Client: The target is the NifU N-terminal domain-containing protein of the bacterial NIF system for FeS cluster assembly: MTRDTIYRDILLEHARHPKNSGRLENPGLSASVHNPLCGDELELTLALSGELIQDCRTIVRGCSICQASASIMSEMIIKKTLKEAIITGRLFDESLRKDNEDVPEMVEPLRPFLALKAHRSRIKCMKLAWDALEECANQDKSPNYT

The starting design is a 74-residue minibinder: SKRELRAIVRRLRSPEMAEVVAEGIANNDSAALIAFWLRIDKMDEKDPAKRREYRRLLREVRRLAAEEEAAAQQ

A model of the two together, with the target as the first chain:
């Protein structure tokens, strides 16, 4: 079985059986994002303990690539600090834009998407969950006291 | 082969399906990778008639993928 076949199977499994689906009842942070080009919608809810992400749930109304991306992101960021999760997402965005095959260890679980980066029309679906994470981080910098 | 994939594109009535295969040809993708993207799009498709068209196309592209795999092992 080739490496590319393994990557595609990982994506198909996450699309069909996404991890950490749903909505947290009392999230510490939440964000909703959408892709205006294809109509994909994603809601992210996070539970924090200090700086650590204790739980992460997503609801995706969108394409199977977006579902797989949200599922994989949720597994990667649980038990990480919000700062670490943001850095991971930014390294992923950088890796999607570069031509080289070297990827930081932090983004290794995202290699199945990186193997598909020639398909430019799908990049936004791969990133939508990480965009929601960025939105959560923006709210954390400006706490809502009202 | 690209010749067989181009013949498939000419027979397709769905612009969306034809675009997936044509993009794969332009990117020099394997038939297996083209089948992957068709499978992704079939999973997203709600219209039963279009889902049946995806299934028919996938059978043909997967046959080509198997032929490519067998040839690579010789």
């Amino acid at each position: 079985m080739t490496r590319d076949t393994i990557y595609r199977d990982i994506l198909l499994e996450h699309a069909r059986h996404p991890k950490n689906s749903g909505r947290l009842e009392n999230p510490g942070l939440s964000a909703s994002v959408h892709n205006p080009l294809c109509g994909d919608e994603l809601e992210l809810t996070l539970a924090l303990s200090g700086e650590l992400i204790q739980d992460c749930r997503t609801i995706v109304r969108g394409c199977s690539i977006c579902q797989a991306s949200a599922s994989i992101m949720s597994e990667m960021i649980i038990k990480k600090t919000l700062k670490e999760a943001i850095i991971t997402g930014r390294l992923f965005d950088e890796s999607l834009r570069k031509d080289n095959e070297d990827v930081p260890e932090m983004v290794e679980p995202l290699r199945p998407f990186l193997a598909l980066k020639a398909h430019r029309s799908r990049i936004k679906c791969m990133k939508l969950a990480w965009d929601a994470l960025e939105e959560c981080a923006n709210q954390d910098k400006s706490p809502n006291y009202t | 082969s690209k010749r067989e994939l181009r013949a498939i594109v000419r027979r397709l009535r769905s612009p969306e399906m034809a675009e997936v295969v044509a993009e794969g040809i332009a990117n020099n993708d394997s038939a297996a990778l083209i089948a992957f993207w068709l499978r992704i799009d079939k999973m997203d498709e709600k219209d039963p008639a279009k889902r049946r068209e995806y299934r028919r196309l996938l059978r043909e592209v997967r046959r080509l993928a198997a032929e490519e795999e067998a040839a690579a092992q010789q």

Where do they meet?

Consultant: All structures and outcomes here are computed predictions, with nothing measured. The target offers hydrophobic L11, L12, I65 and L116, bordered by R8, S64, H119 and R122. The binder's third helix lays F36, W37 and I40 on that patch. Its D41 forms a salt bridge with target R122, and its D44 hydrogen-bonds to target S64.

Client: What does E23W/D29N/L33Y/D44Y do?

Consultant: The modelled interface deteriorates sharply, leaving no reliable pose. Binder D44 holds both the backbone and side chain of target S64, a fit that bulky tyrosine may be unable to copy, but four simultaneous replacements obscure the cause.

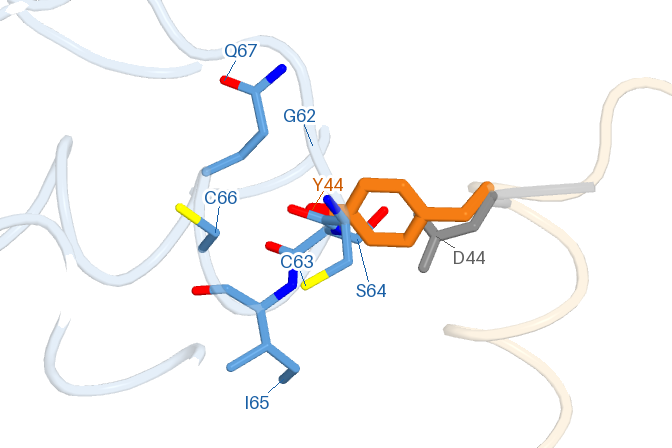
D44Y is laid onto the earlier pose near target C63, S64 and I65, with the old side chain gray, the new one orange and the target blue. Throughout, dashed lines are the polar contacts of just the one model drawn; the text counts only contacts that most of the models share.

Client: And M43Y alone?

Consultant: Predicted affinity is lower. Methionine lies against target A15 and R16, whereas tyrosine rests on target L12, which binder R39 stops touching. The rigid ring probably cannot follow the surface as a flexible chain does.

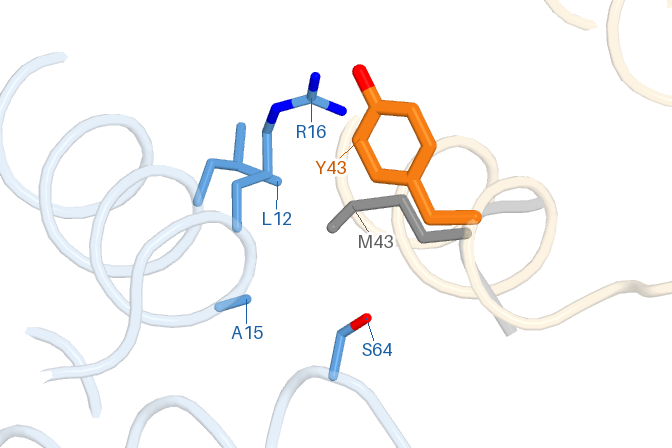
M43Y is shown with target L12, A15, R16 and S64.

Client: How about V21I/W37M/R39P/R56E?

Consultant: This variant is predicted to impair binding severely, and its placement is uncertain. Binder positions 21 and 56 have no stable target contacts to lose. Proline at 39 could disrupt the main binding helix, though its effect is not isolated.

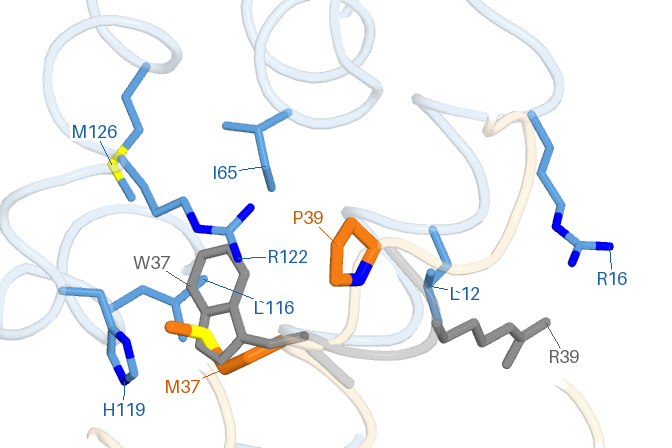
W37M and R39P are laid onto the earlier pose near target L12, R16, L116 and H119.

Client: What happens with E23Q/S30E/F36W/D41Q?

Consultant: Predicted affinity is much lower. The binder's W36 keeps the phenylalanine's partners, but Q41 gives up the salt bridge to target R122, and W37 loses target I65 and its hydrogen bond to H119. New salt bridges elsewhere apparently fail to compensate.

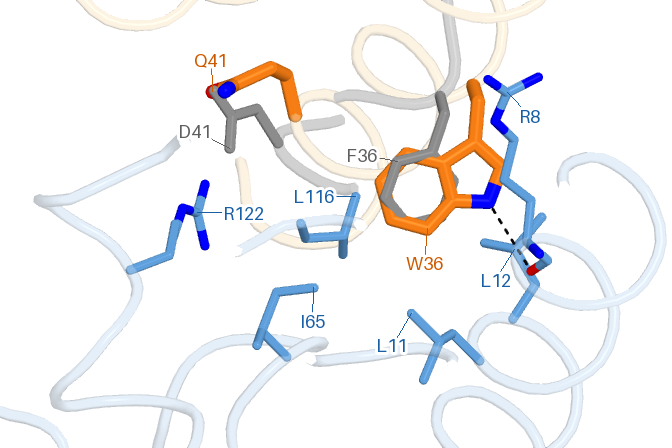
F36W and D41Q are shown with target R8, L11, L116 and R122.

Client: And D29T/L33Q/W37M/D41E?

Consultant: Predicted affinity is about the same, so the start remains the running best. The binder's M37 covers less than tryptophan, but Q33 packs against target L116 and bonds to H119, perhaps making up the difference. Binder E41 preserves the salt bridge.

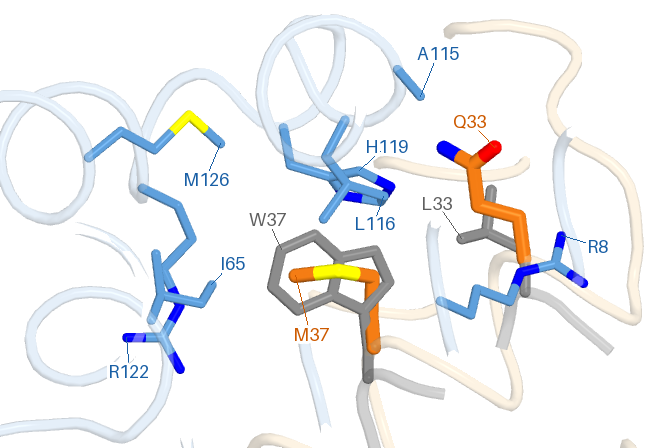
W37M and L33Q are shown with target I65, L116, H119 and R122.

Client: What about W37A?

Consultant: It is predicted to weaken binding greatly, and no dependable pose emerges. The tryptophan spans target I65, L116, H119 and R122. A methyl group presumably leaves that space empty, where methionine can still partly fill it.

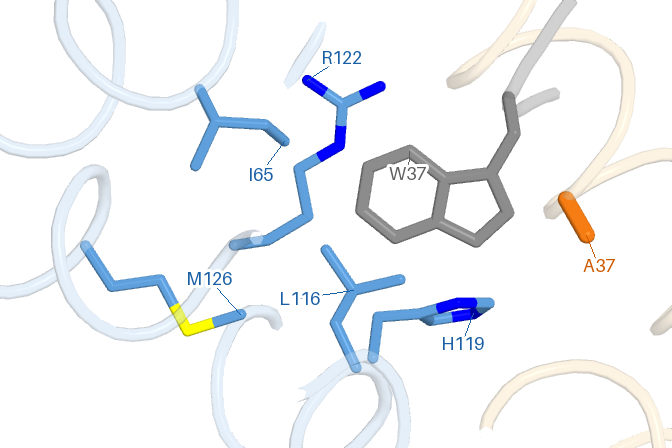
W37A is shown with target I65, L116, H119 and R122.

Client: How does D29A/A32S/W37M/R39Y fare?

Consultant: The modelled interface improves, making this the running best. The pose shifts: binder S32 hydrogen-bonds to target D4, F36 adds target D4 and Y7, and M37 sits against target A118 and H119. Tyrosine at 39 lies on target R8 and removes a positive charge near target R16. That plausibly suits this arginine-rich surface, but no single replacement can take the credit.

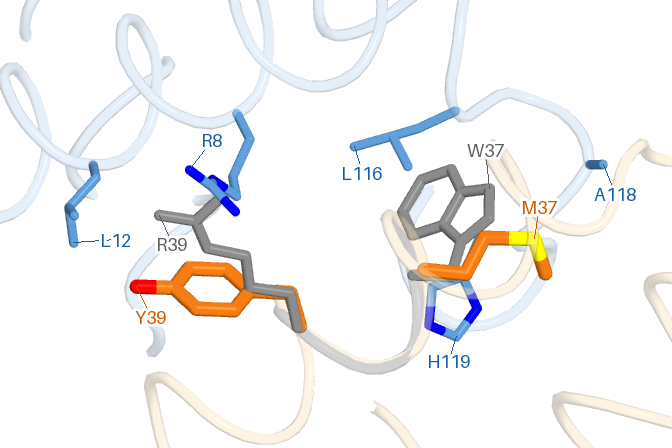
W37M and R39Y are shown with target R8, L12, A118 and H119, the old binder laid onto the new pose.

Client: From there, what does F36L/I40L/D41E/D44S do?

Consultant: Predicted affinity falls steeply. Leucine at 36 keeps target R8 and L116 but loses D4, Y7 and L11. Serine at 44 still bonds to target S64 but cannot form the aspartate's salt bridge with R122. The binder's hydrogen bonds to target D4 also vanish, so several losses may contribute.

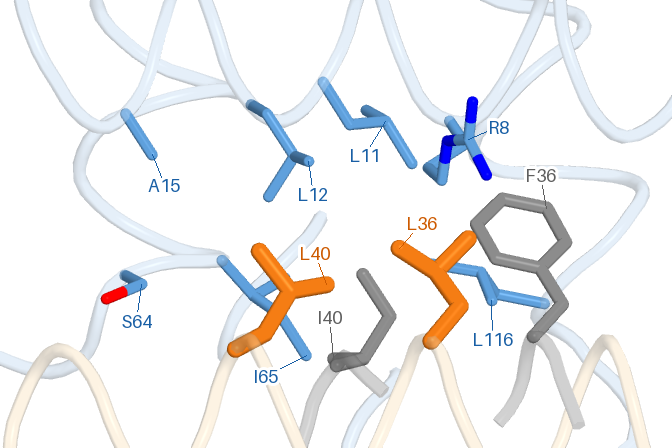
F36L and I40L are shown with target R8, L11, I65 and L116.

Client: And E23W by itself?

Consultant: The modelled interface deteriorates badly. In the running best, this second-helix glutamate hydrogen-bonds to the backbone of target R120. Tryptophan merely rests against target A118, suggesting that this loop wants a hydrogen-bond acceptor more than bulk.

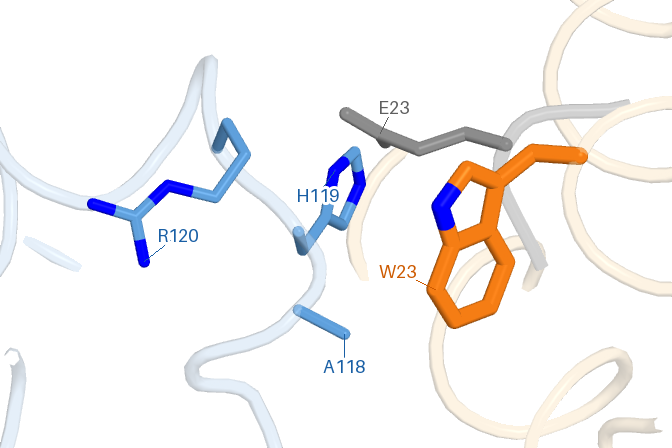
E23W is shown with target A118, H119 and R120.

Client: What about F36K?

Consultant: Predicted affinity is far lower. Lysine loses target Y7 and L11, and the binder's hydrogen bonds to target D4 disappear. A positive charge is probably unwelcome between the target's leucines and R8, where a flat, nonpolar ring fits.

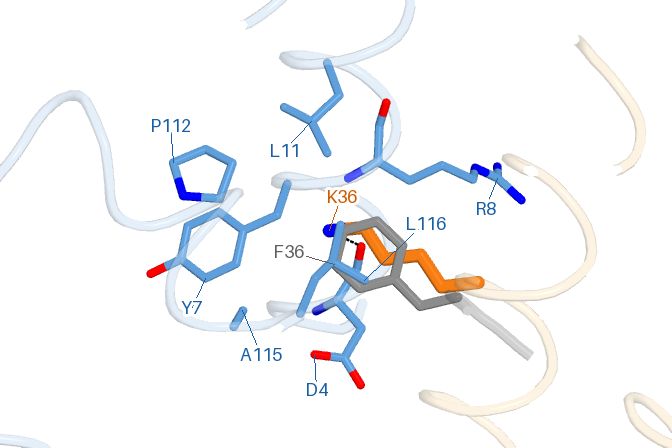
F36K is shown with target D4, Y7, R8, L11 and L116.

Client: And V20T/E23S/F36R/M37A?

Consultant: The set is predicted to impair binding heavily, with no trustworthy pose. It alters two binder contacts with target H119, shortens the side chain reaching target R120 and puts a charge in place of the ring at 36. Any of these could matter.

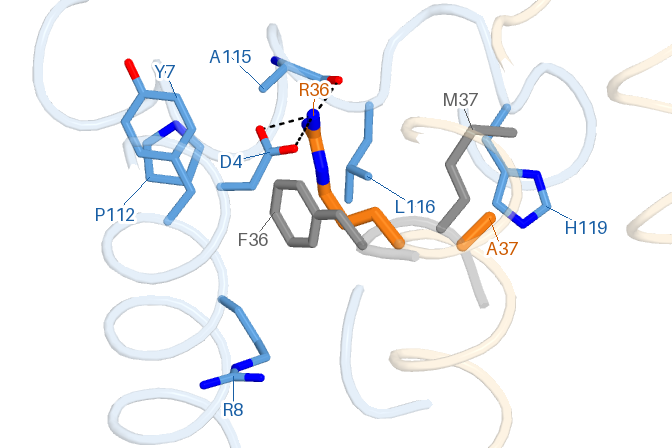
F36R and M37A are shown with target Y7, R8, L116 and H119.

Client: How does S32N/F36Y/D41R/D44A do?

Consultant: Predicted affinity drops a long way, and the binder has no clear placement. Arginine at 41 would face target R122 with like charge, and alanine at 44 has no side-chain group to bond with target S64. The added hydroxyl at 36 cannot be judged separately.

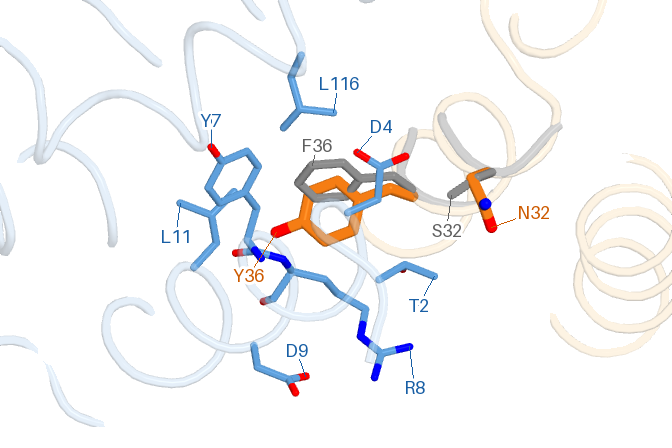
F36Y and S32N are laid onto the earlier pose near target D4, Y7, R8 and L11.

Client: What does E69A change?

Consultant: Predicted affinity is essentially unchanged, and the running best stays. This fourth-helix glutamate only grazes target T2, so alanine has little to lose.

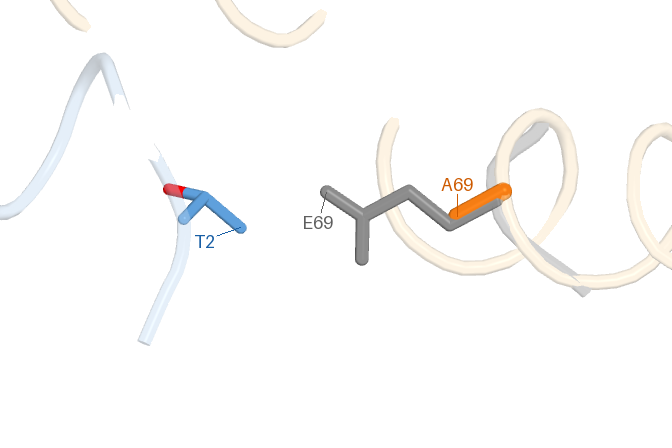
E69A is shown with target T2.

Client: And E23I/S32K/L33K/D44W?

Consultant: The modelled interface deteriorates drastically, and no convincing pose remains. The binder side chains that bond to target R120, D4 and S64 all go at once. The new lysines may also be repelled by nearby target R8.

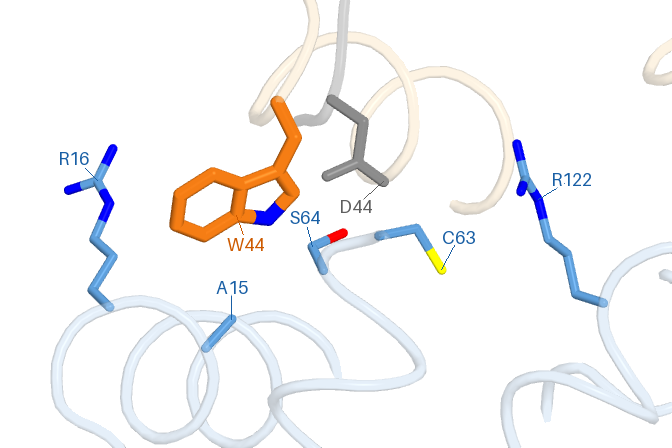
D44W is shown with target C63, S64 and R122.

Client: What about L33A?

Consultant: It is predicted to strengthen binding and becomes the running best. Leucine's contact is a backbone hydrogen bond to target D4, while alanine only brushes the surface. Binder E23 gains bonds to target S121 and N27 gains one to the backbone of target A118, although D41 loses target H119. The smaller side chain may let the second helix settle against that loop.

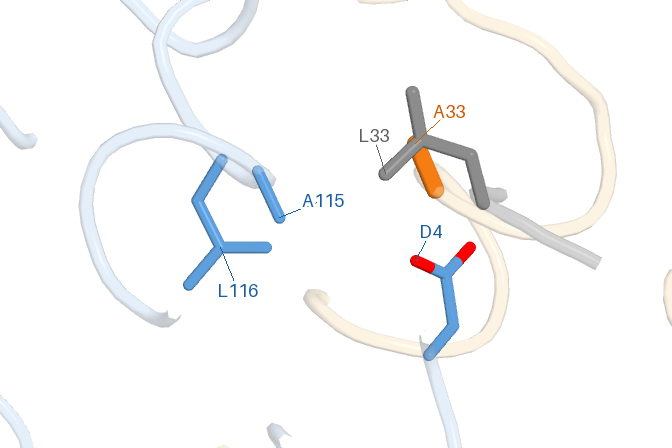
L33A is shown with target D4, A115 and L116.

Client: Building on that, how is M37L/I40V/D41E/D44M?

Consultant: Predicted affinity is much lower. Leucine at 37 loses target L116, valine at 40 scarcely reaches target L12 and I65, and methionine at 44 gives up the hydrogen bonds to target S64. The salt bridge from 41 survives, so the other losses are likelier causes.

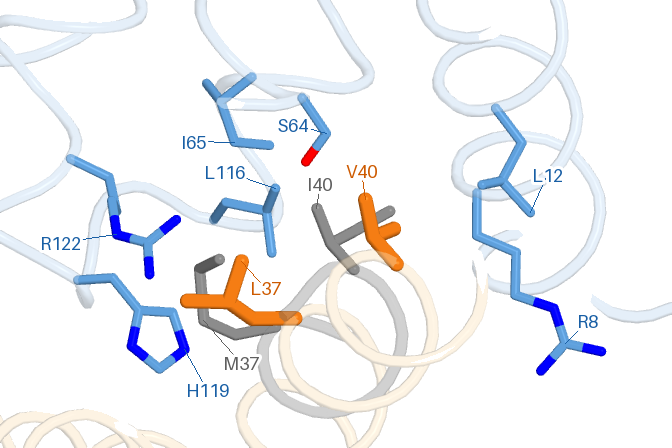
M37L and I40V are shown with target L12, I65, L116 and H119.

Client: And E23N?

Consultant: This replacement is predicted to weaken binding considerably. Glutamate bonds to the backbone of target R120 and S121 and to the S121 side chain. Shorter, neutral asparagine makes none of those bonds, and binder N27 loses its bond to target A118. Polarity alone seems insufficient.

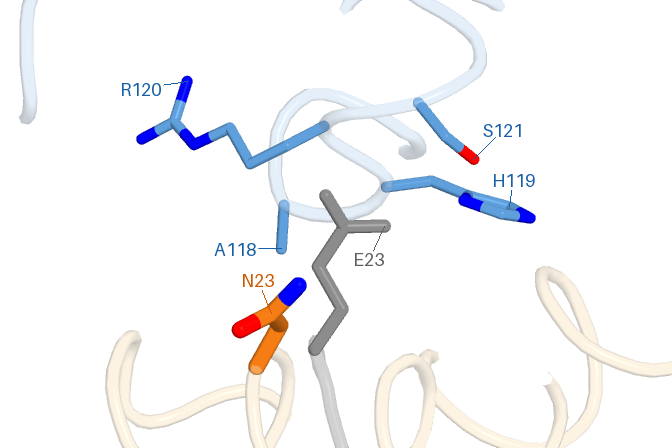
E23N is shown with target H119, R120 and S121.

Client: What does D41W do?

Consultant: The modelled interface deteriorates greatly. Tryptophan lies against target R122 but cannot pair with its charge, which probably explains much of the loss. Binder F36 also loses target D4, and I40 loses target L12.

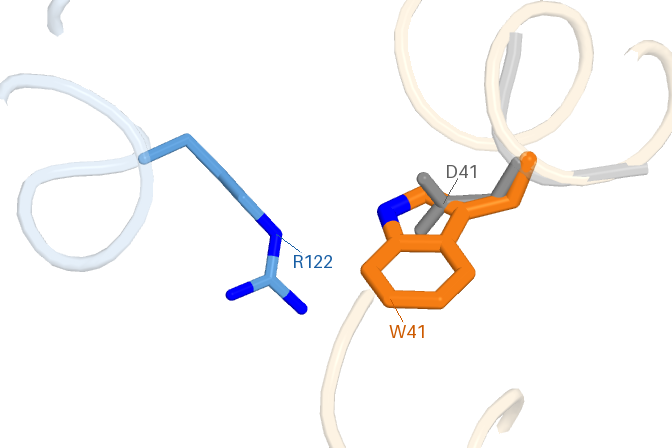
D41W is shown with target R122.

Client: Which design is best overall?

Consultant: The one carrying D29A/A32S/L33A/W37M/R39Y, with a confidently modelled interface and far higher predicted affinity than the start: SKRELRAIVRRLRSPEMAEVVAEGIANNASASAIAFMLYIDKMDEKDPAKRREYRRLLREVRRLAAEEEAAAQQ

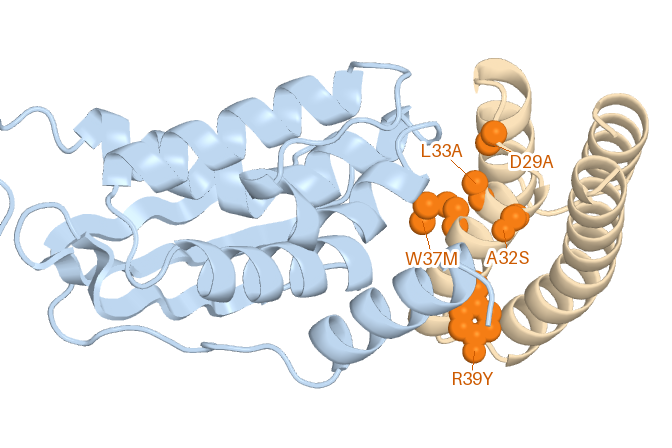
The final complex shows the target in pale blue, the binder in pale orange and the side chains that differ from the start as orange spheres.

Client: So what does this target want from a binder?

Consultant: The predictions favor a hydrophobic center: phenylalanine at 36 against target Y7, R8, L11 and L116, a substantial side chain such as methionine at 37, and isoleucine at 40 against target L12 and I65. Around it they favor acids, with E23 at the target's R120 and S121, D41 at R122 and D44 at S64. Alanine is preferred to leucine at 33, and methionine to tyrosine at 43. Serine at 32 and tyrosine at 39 make useful-looking contacts, though their support, like that for I40 and D44, comes only from combined replacements. The predictions argue against positive charge at 36, alanine at 37, and trading the acids for bulky or neutral side chains.